A minibinder against a maleylpyruvate isomerase domain protein

The target is the mycothiol-dependent maleylpyruvate isomerase metal-binding domain-containing protein from Actinomycetes.

Target sequence: MTISWPDLVTSAAADGVSVLAKGADQDWSRDAGDLDWTCRQTLDHMALGVVGYAGLLIAQPADRYIALFASLDGQAPIPACLEGIRISATILASAVREAVPEVRAWHPYGHSDGPGFAAMGTLEILVHSRDIALTLGIDWTPPDDLCAPVVERLFPDAPAGHDPARTLLWCTGRVALPGLGRRKEWQWHGDVR

Starting binder sequence: DVLEKVVNGFKPGKYKKELLKLARKTKRLLKRIKKKPKKDRPKDKKKLKKVAEKTIKVAEEAYENGAVSEVTLNKAISVILFYVYFGPQ

The predicted pose of the binder on its target:
Amino acid sequence: MTISWPDLVTSAAADGVSVLAKGADQDWSRDAGDLDWTCRQTLDHMALGVVGYAGLLIAQPADRYIALFASLDGQAPIPACLEGIRISATILASAVREAVPEVRAWHPYGHSDGPGFAAMGTLEILVHSRDIALTLGIDWTPPDDLCAPVVERLFPDAPAGHDPARTLLWCTGRVALPGLGRRKEWQWHGDVR
Amino acid sequence: DVLEKVVNGFKPGKYKKELLKLARKTKRLLKRIKKKPKKDRPKDKKKLKKVAEKTIKVAEEAYENGAVSEVTLNKAISVILFYVYFGPQ
């Protein structure tokens, strides 16, 4: 892989925003893919999750998960909310760029580092952008070159022999693989190896 | 099974036994919710929130009675909140 972790995050945001902008005028009150969230709520979750990972890298809690209880403006036009994704990704990328290799922050799925939270943020952006795109009728698969580092960092037991994008979607319970039904339970693994 | 791992850090006794029972109930509810169609999930999600509230209460009582460290208590509360409100879908 030749892309840096900070650039991975911002590249994922650029691709996700570009794809979702194509459907900005549609009805975002419909549920995103198979989620219990509307498309608008899913976009909100993406922004706050990504900013939250930046917060974990900066605050470095040893023993608790810190979550923000703010949201994108519920009345803001979708293009403004998409700009919020770009802003969130920029904030995370900055925190990742500044994180020394020894940084650790607690997360329920492992004590993680700059690359770990970059991978988690990239996952949130790519996978949830696809959830929204499905509902909006936009034919889009996350790019293989953005998915591959996420699979490698977060899913050490991922099945081999498949395109990185399809592998990531399987790891997160979105699609089946040949001989492997769709996952019903999944988690990532954030501990540094 | 992150919650069970955290609960294993509590001192042996009545609080740990109750928390393990609640952690297993949480796991069963999470599995059951995922098997149901979306329209059928709200009842089990309400049960999950009630189990989460009871789990937090018992964990805090354990702390007040010296049966768990503050570090382990914080992890338990964080995992419960993560499962119910903030976890990846």
């Amino acid at each position: 892989m030749t892309i840096s972790w900070p650039d991975l995050v911002t590249s994922a945001a650029a691709d996700g925003v570009s794809v979702l902008a194509k459907g900005a005028d549609q009805d975002w009150s419909r549920d995103a893919g198979d989620l219990d969230w509307t498309c608008r709520q899913t976009l909100d979750h993406m922004a706050l999750g990504v900013v939250g990972y930046a917060g974990l890298l900066i605050a470095q809690p040893a023993d608790r998960y810190i979550a923000l209880f703010a949201s994108l403006d519920g009345q803001a036009p979708i293009p403004a909310c998409l700009e919020g994704i770009r802003i969130s990704a920029t904030i995370l990328a900055s925190a990742v760029r500044e994180a020394v290799p020894e940084v650790r922050a607690w997360h329920p799925y492992g004590h993680s580092d700059g690359p770990g939270f970059a991978a988690m943020g990239t996952l949130e952006i790519l996978v949830h952008s696809r959830d929204i795109a499905l509902t909006l009728g936009i034919d889009w698969t996350p790019p293989d070159d953005l998915c591959a580092p996420v699979v490698e960092r977060l899913f050490p037991d991922a099945p081999a022999g498949h395109d990185p994008a399809r592998t990531l979607l399987w790891c997160t319970g979105r699609v089946a693989l040949p001989g492997l039904g769709r996952r019903k339970e999944w988690q990532w693994h954030g501990d540094v190896r | 099974d992150v919650l069970e791992k955290v609960v294993n850090g509590f001192k042996p006794g009545k609080y740990k036994k109750e928390l393990l029972k609640l952690a297993r109930k949480t796991k069963r509810l999470l599995k059951r919710i995922k098997k149901k169609p979306k329209k059928d999930r709200p009842k089990d999600k309400k049960k999950l929130k009630k189990v989460a509230e009871k789990t937090i209460k018992v964990a805090e009582e354990a702390y007040e009675n010296g049966a768990v460290s503050e570090v382990t208590l914080n992890k338990a509360i964080s995992v419960i909140l993560f499962y119910v409100y903030f976890g990846p879908q």

All structures and binding effects here are computed from modelled complexes rather than measured.

Problem. Phe86, in the binder's fourth helix, rests against the target's Tyr65, Ala67 and Phe69. What does F86N do?

Solution. Predicted affinity decreases, and the mutant cannot be placed reliably on the target. A small polar amide is probably a poor replacement for a ring on this hydrophobic patch.

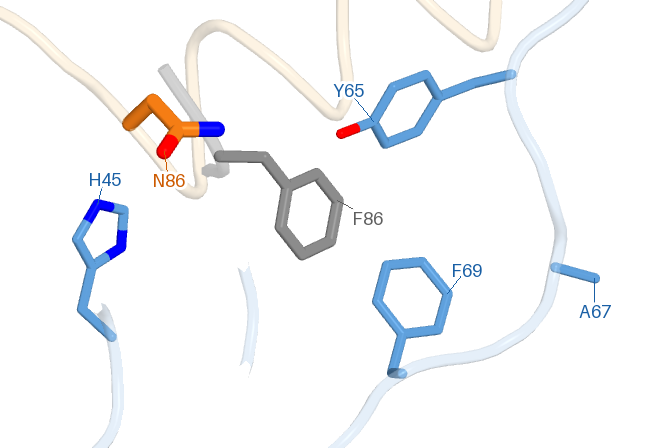
F86N, with the old side chain gray, the new one orange, and target residues His45, Tyr65, Ala67 and Phe69 blue. The close-ups each come from a single predicted structure, whose polar contacts are dashed; only those that persist from model to model count as bonds in the text.

Problem. Gly87, in the binder's tail, only grazes the target's Trp37 and His45. How does G87E fare?

Solution. Predicted binding is stronger. Glu87 lies against target Tyr109 and hydrogen-bonds to it, likely giving the tail an anchor that glycine cannot supply. This mutant becomes the parent sequence, the design that further substitutions are made in and compared with.

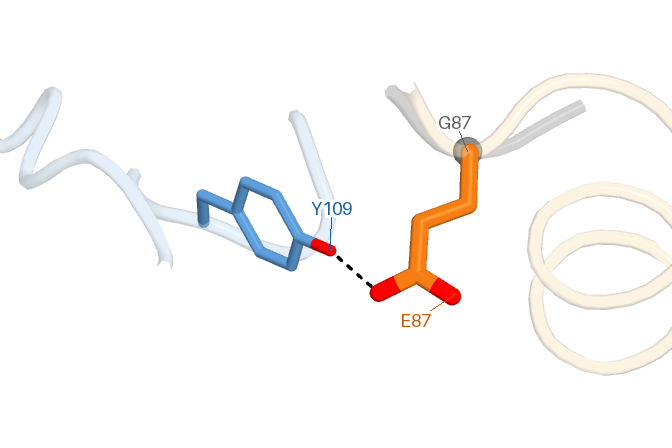
G87E beside target Tyr109.

Problem. Binder Phe82, in helix 4, contacts the target's Tyr65, His107, Pro108 and Tyr109. What follows from F82V?

Solution. The modelled interaction gets weaker. Valine still meets Tyr65 and Pro108 but loses the other two partners. Hydrophobic character alone seems insufficient without the reach of the ring.

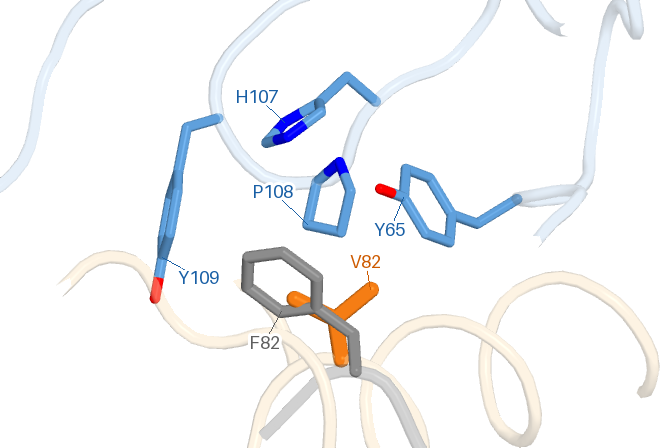
F82V with target Tyr65, His107, Pro108 and Tyr109.

Problem. Lys35, in the binder's second helix, has no lasting contact with the target. Does K35H matter?

Solution. The mutant is a better predicted binder, and K35H joins the parent sequence. His35 settles against target Lys184 and Glu185, hydrogen-bonding to the latter. A compact, mostly neutral ring may sit beside Lys184 more easily than another positive charge does.

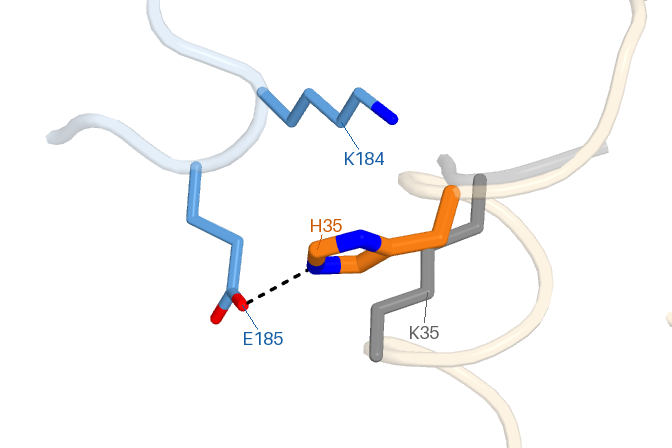
K35H beside target Lys184 and Glu185.

Problem. Binder Ser78, in helix 4, sits among the target's Arg64, Tyr65 and Trp106 and hydrogen-bonds to the Tyr65 backbone. What happens with S78I?

Solution. Predicted affinity decreases sharply, and no dependable bound arrangement emerges. Isoleucine lacks the hydroxyl, and its branched bulk probably crowds a tight space.

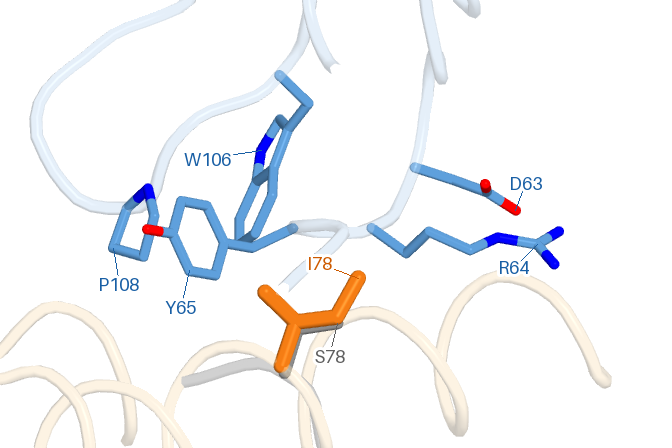
S78I laid onto the parent sequence's pose, with target Asp63, Arg64, Tyr65, Trp106 and Pro108.

Problem. One turn earlier, binder Asn74 touches target Asp63 and Arg64, with a hydrogen bond to Asp63. What is the effect of N74S?

Solution. Predicted binding is weaker. Serine only brushes Arg64, and binder Lys75 loses its backbone hydrogen bond to Asp63. The shorter side chain apparently holds this target loop less well.

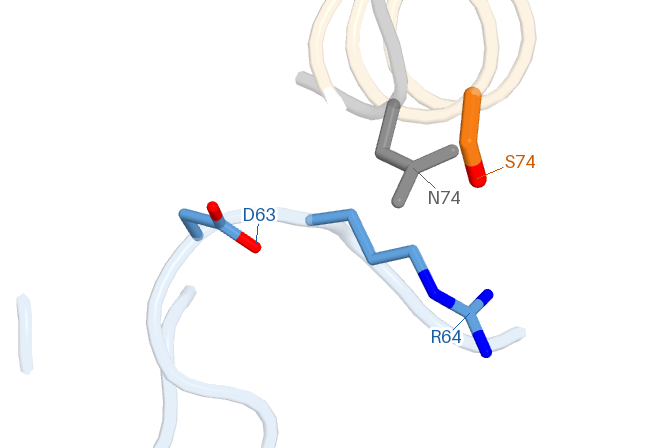
N74S near target Asp63 and Arg64.

Problem. Binder Phe86 covers the target patch around Tyr65. The binder's last residue, Gln89, touches target Leu35, Asp36 and Trp37 and hydrogen-bonds to the Asp36 backbone. What do F86Q and Q89R do together?

Solution. The double mutant underperforms in silico. Gln86 keeps Tyr65 and bonds to the backbone of target Leu68, but leaves Ala67 and Phe69. Arg89 retains only Trp37 and a bond from its own backbone to target Arg174. This mutant alone cannot apportion the blame.

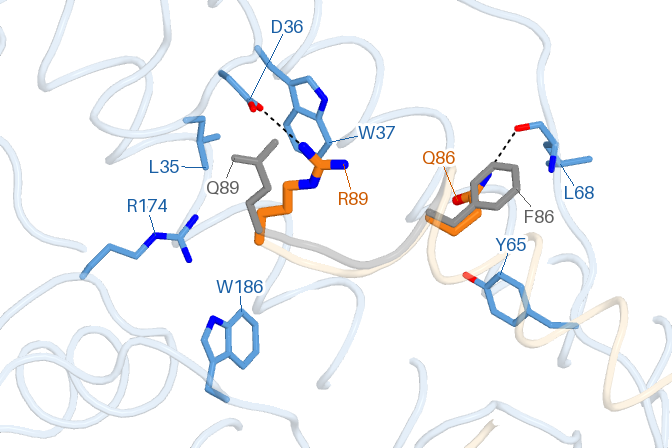
F86Q and Q89R with target Leu35, Asp36, Trp37, Tyr65, Leu68 and Arg174.

Problem. Binder Asn74 still bonds to target Asp63 and leans on Arg64. How does N74E compare?

Solution. The modelled interaction gets much weaker. Glu74 finds no stable partner, and the backbone bond between binder Lys75 and Asp63 disappears again. Repulsion from Asp63 could explain why glutamate costs more than serine.

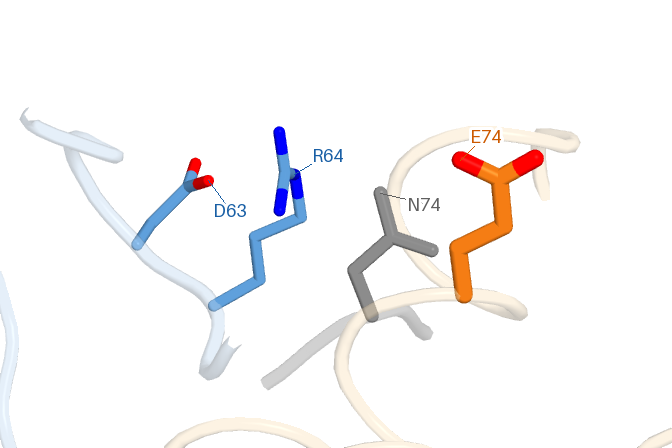
N74E near target Asp63 and Arg64.

Problem. With binder Phe86 still against target Tyr65, Ala67 and Phe69, what does F86Q do alone?

Solution. It gives a poorer predicted binder, even without Q89R. Glutamine merely skims the patch, and binder Asn74 and Lys75 lose their hydrogen bonds to target Asp63. Both amides tried at position 86 suggest a need for a broad nonpolar surface.

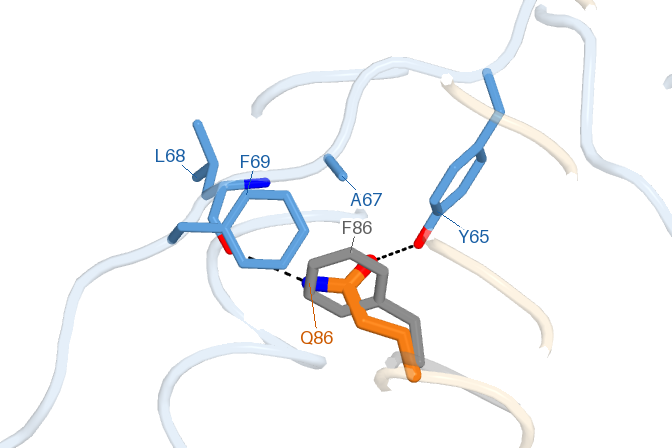
F86Q with target Tyr65, Ala67, Leu68 and Phe69.

Problem. Binder Glu87 touches and hydrogen-bonds to target Tyr109. What comes of E87W?

Solution. Predicted affinity decreases. Tryptophan makes only glancing contact with target Trp37 and Tyr109, so its larger surface apparently fails to repay the lost hydrogen bond.

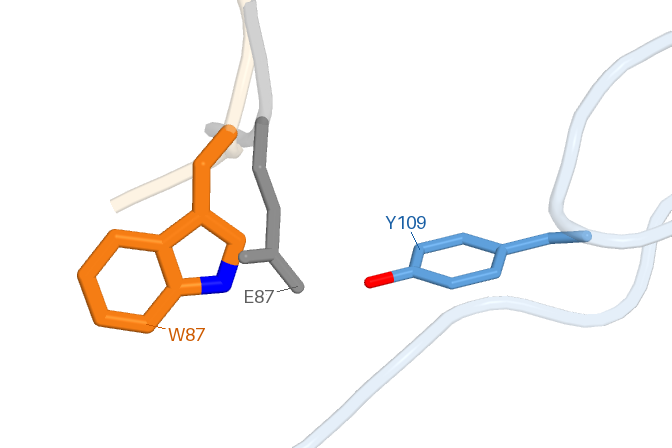
E87W beside target Tyr109.

Problem. The side chain of binder Gln89 lies along target Leu35, Asp36 and Trp37. What happens when Q89G removes it?

Solution. Predicted binding is about the same, and the parent sequence keeps Gln89. Those contacts vanish, but the bond to target Arg174 needs only the binder's backbone and survives. New contacts from binder Lys38 to target Gly33 and Asp34 may also compensate.

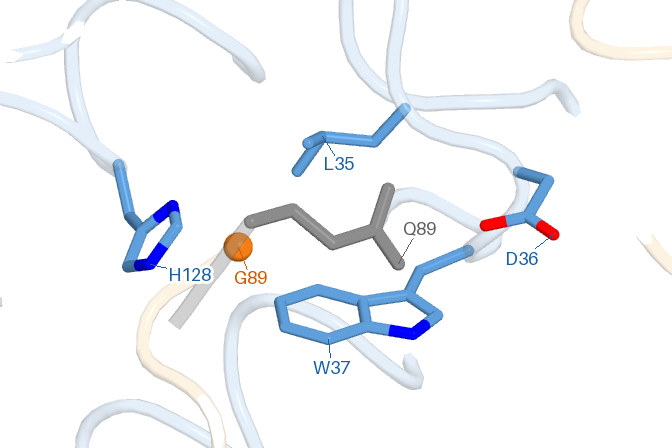
Q89G with target Leu35, Asp36, Trp37 and His128.

Problem. Binder Val71, in helix 4, sits against target Asp63. How does V71S fare?

Solution. The mutant outperforms in silico and becomes the parent sequence. Ser71 keeps the contact and adds a hydrogen bond to Asp63, although binder Asn74 loses its own. A hydroxyl probably suits the carboxylate better than valine's methyl groups do.

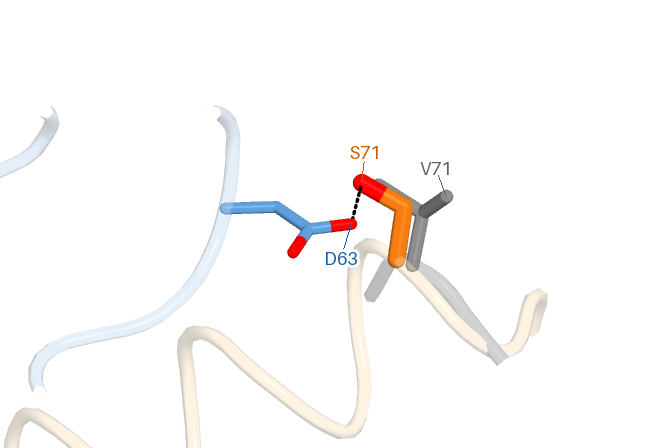
V71S beside target Asp63.

Problem. In helix 4, binder Lys75 touches target Asp63 and Trp106 and shares a backbone hydrogen bond with Asp63, while binder Tyr85 meets target Phe69. What do K75H and Y85I do together?

Solution. Predicted binding is far weaker, with no trustworthy model of the complex. Losing the long lysine chain, the aromatic ring or both could be responsible, and their effects cannot be separated.

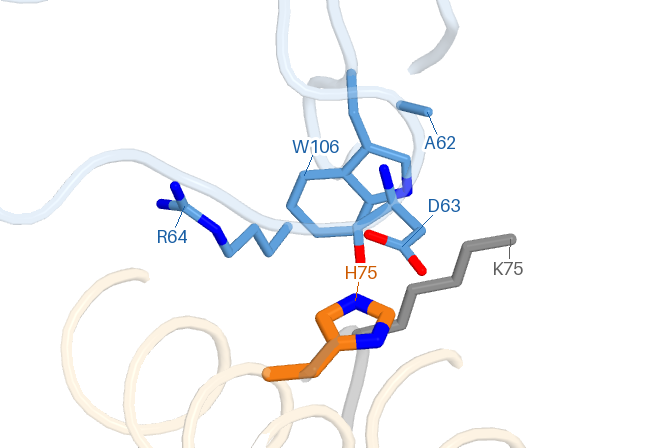
K75H with target Ala62, Asp63, Arg64 and Trp106.

Problem. In helix 2, binder Leu30 has no consistent target contact, and its neighbour Lys31 hardly reaches target Glu185. What follows from L30R with K31R?

Solution. Predicted affinity increases, and both substitutions enter the parent sequence. Arg31 forms a salt bridge with Glu185, Arg30 grazes target Tyr109, and binder Val79 gains contact with target Pro108. Any of these may contribute, so neither substitution earns the credit alone.

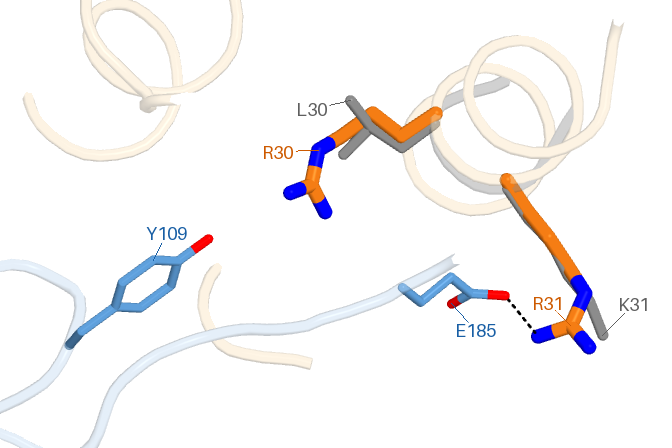
L30R and K31R with target Tyr109 and Glu185.

Problem. Binder Gln89 still contacts target Leu35, Asp36 and Trp37. What does Q89I do?

Solution. The modelled interaction gets weaker. Isoleucine keeps only Leu35 and the backbone bond to target Arg174, while binder Pro88 loses target Glu124. Since glycine is tolerated, the likely cause is an awkward fit of the branched hydrophobic side chain more than the loss of glutamine's contacts.

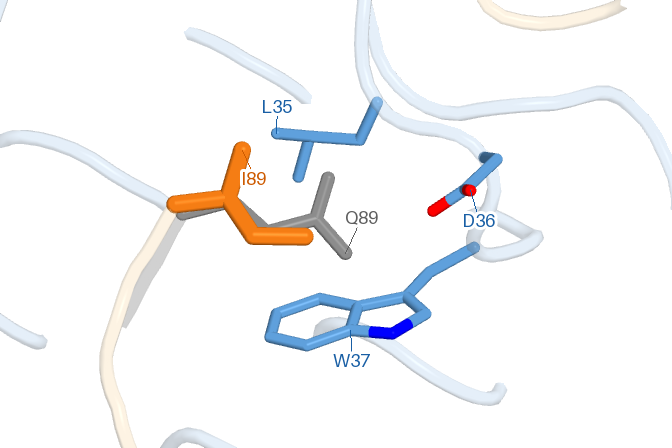
Q89I with target Leu35, Asp36 and Trp37.

Problem. Binder Glu18, in helix 2, makes no sustained contact with the target. Does the charge reversal E18K register?

Solution. Predicted affinity is essentially unchanged, and Glu18 stays. Lysine finds no partner either, presumably because the position is too far from the target.

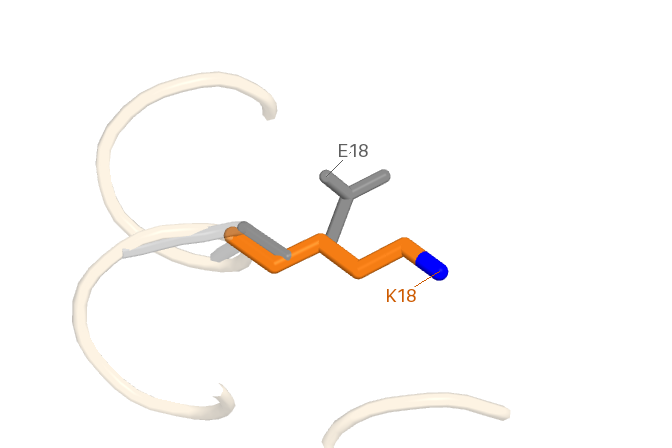
E18K, with no target residue close enough to draw.

Problem. Binder Arg31 forms a salt bridge with target Glu185. What is the effect of R31T?

Solution. The mutant performs about equally in silico, and the parent sequence retains Arg31. Threonine scarcely reaches Glu185, and binder His35 loses its hydrogen bond to that residue. The salt bridge thus appears dispensable, and the contacts leave the earlier gain from L30R with K31R unexplained.

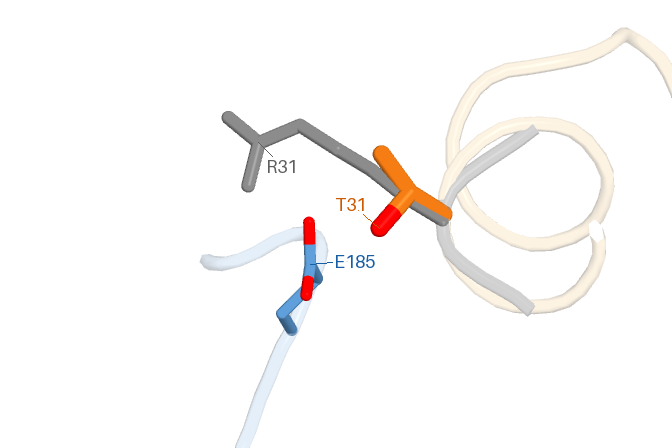
R31T beside target Glu185.

Problem. Binder Tyr83, in helix 4, has only faint contact with target Tyr109. How does Y83K fare?

Solution. It is a much poorer predicted binder. Lys83 gains a hydrogen bond to Tyr109, but contacts shift along helix 2, where binder His35 loses its packing against target Lys184 and its bond to Glu185. The tyrosine may support the binder's own structure, though the contacts do not establish this.

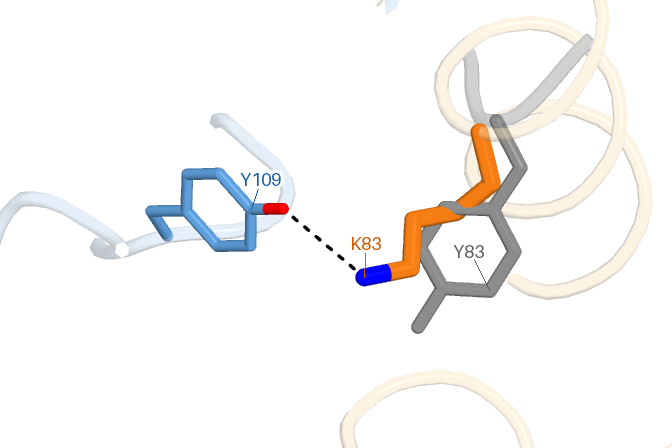
Y83K beside target Tyr109.

The best design carries L30R, K31R, K35H, V71S and G87E. Its predicted binding is far stronger than that of the starting binder, and its interface is modelled with confidence.

Final binder sequence: DVLEKVVNGFKPGKYKKELLKLARKTKRLRRRIKHKPKKDRPKDKKKLKKVAEKTIKVAEEAYENGAVSESTLNKAISVILFYVYFEPQ

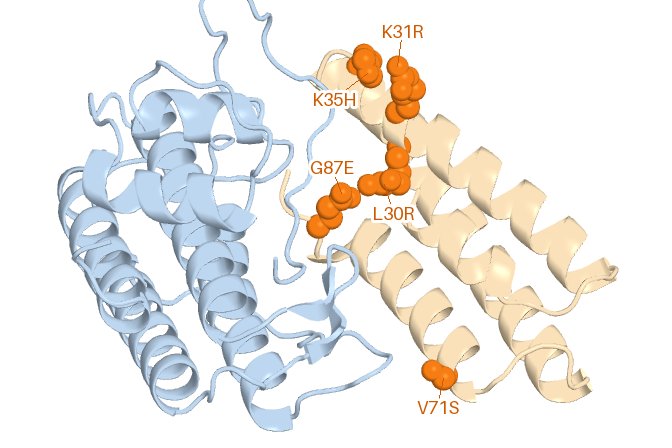
The final complex, with the target pale blue, the binder pale orange and side chains that differ from the start as orange spheres.

The predictions favor an interface built on the binder's fourth helix. Large aromatic side chains at 82 and 86 cover the target's surface around Tyr65, Phe69 and Pro108, while a small serine at 78 bonds to the Tyr65 backbone. Target Asp63 is best met by neutral polar residues, binder Ser71 and Asn74. Outside that helix, the predictions favor glutamate at 87 for target Tyr109 and histidine at 35 for target Lys184 and Glu185. Arginines at 30 and 31 help when introduced together, although 31 also accepts threonine.

In the binder, the predictions argue against shrinking Phe82, making Phe86 polar, putting bulky hydrophobic residues at 78, 87 or 89, and placing serine or especially glutamate at 74. They also favor keeping the Lys75 and Tyr85 pair, and keeping Tyr83 despite its slight contact with the target.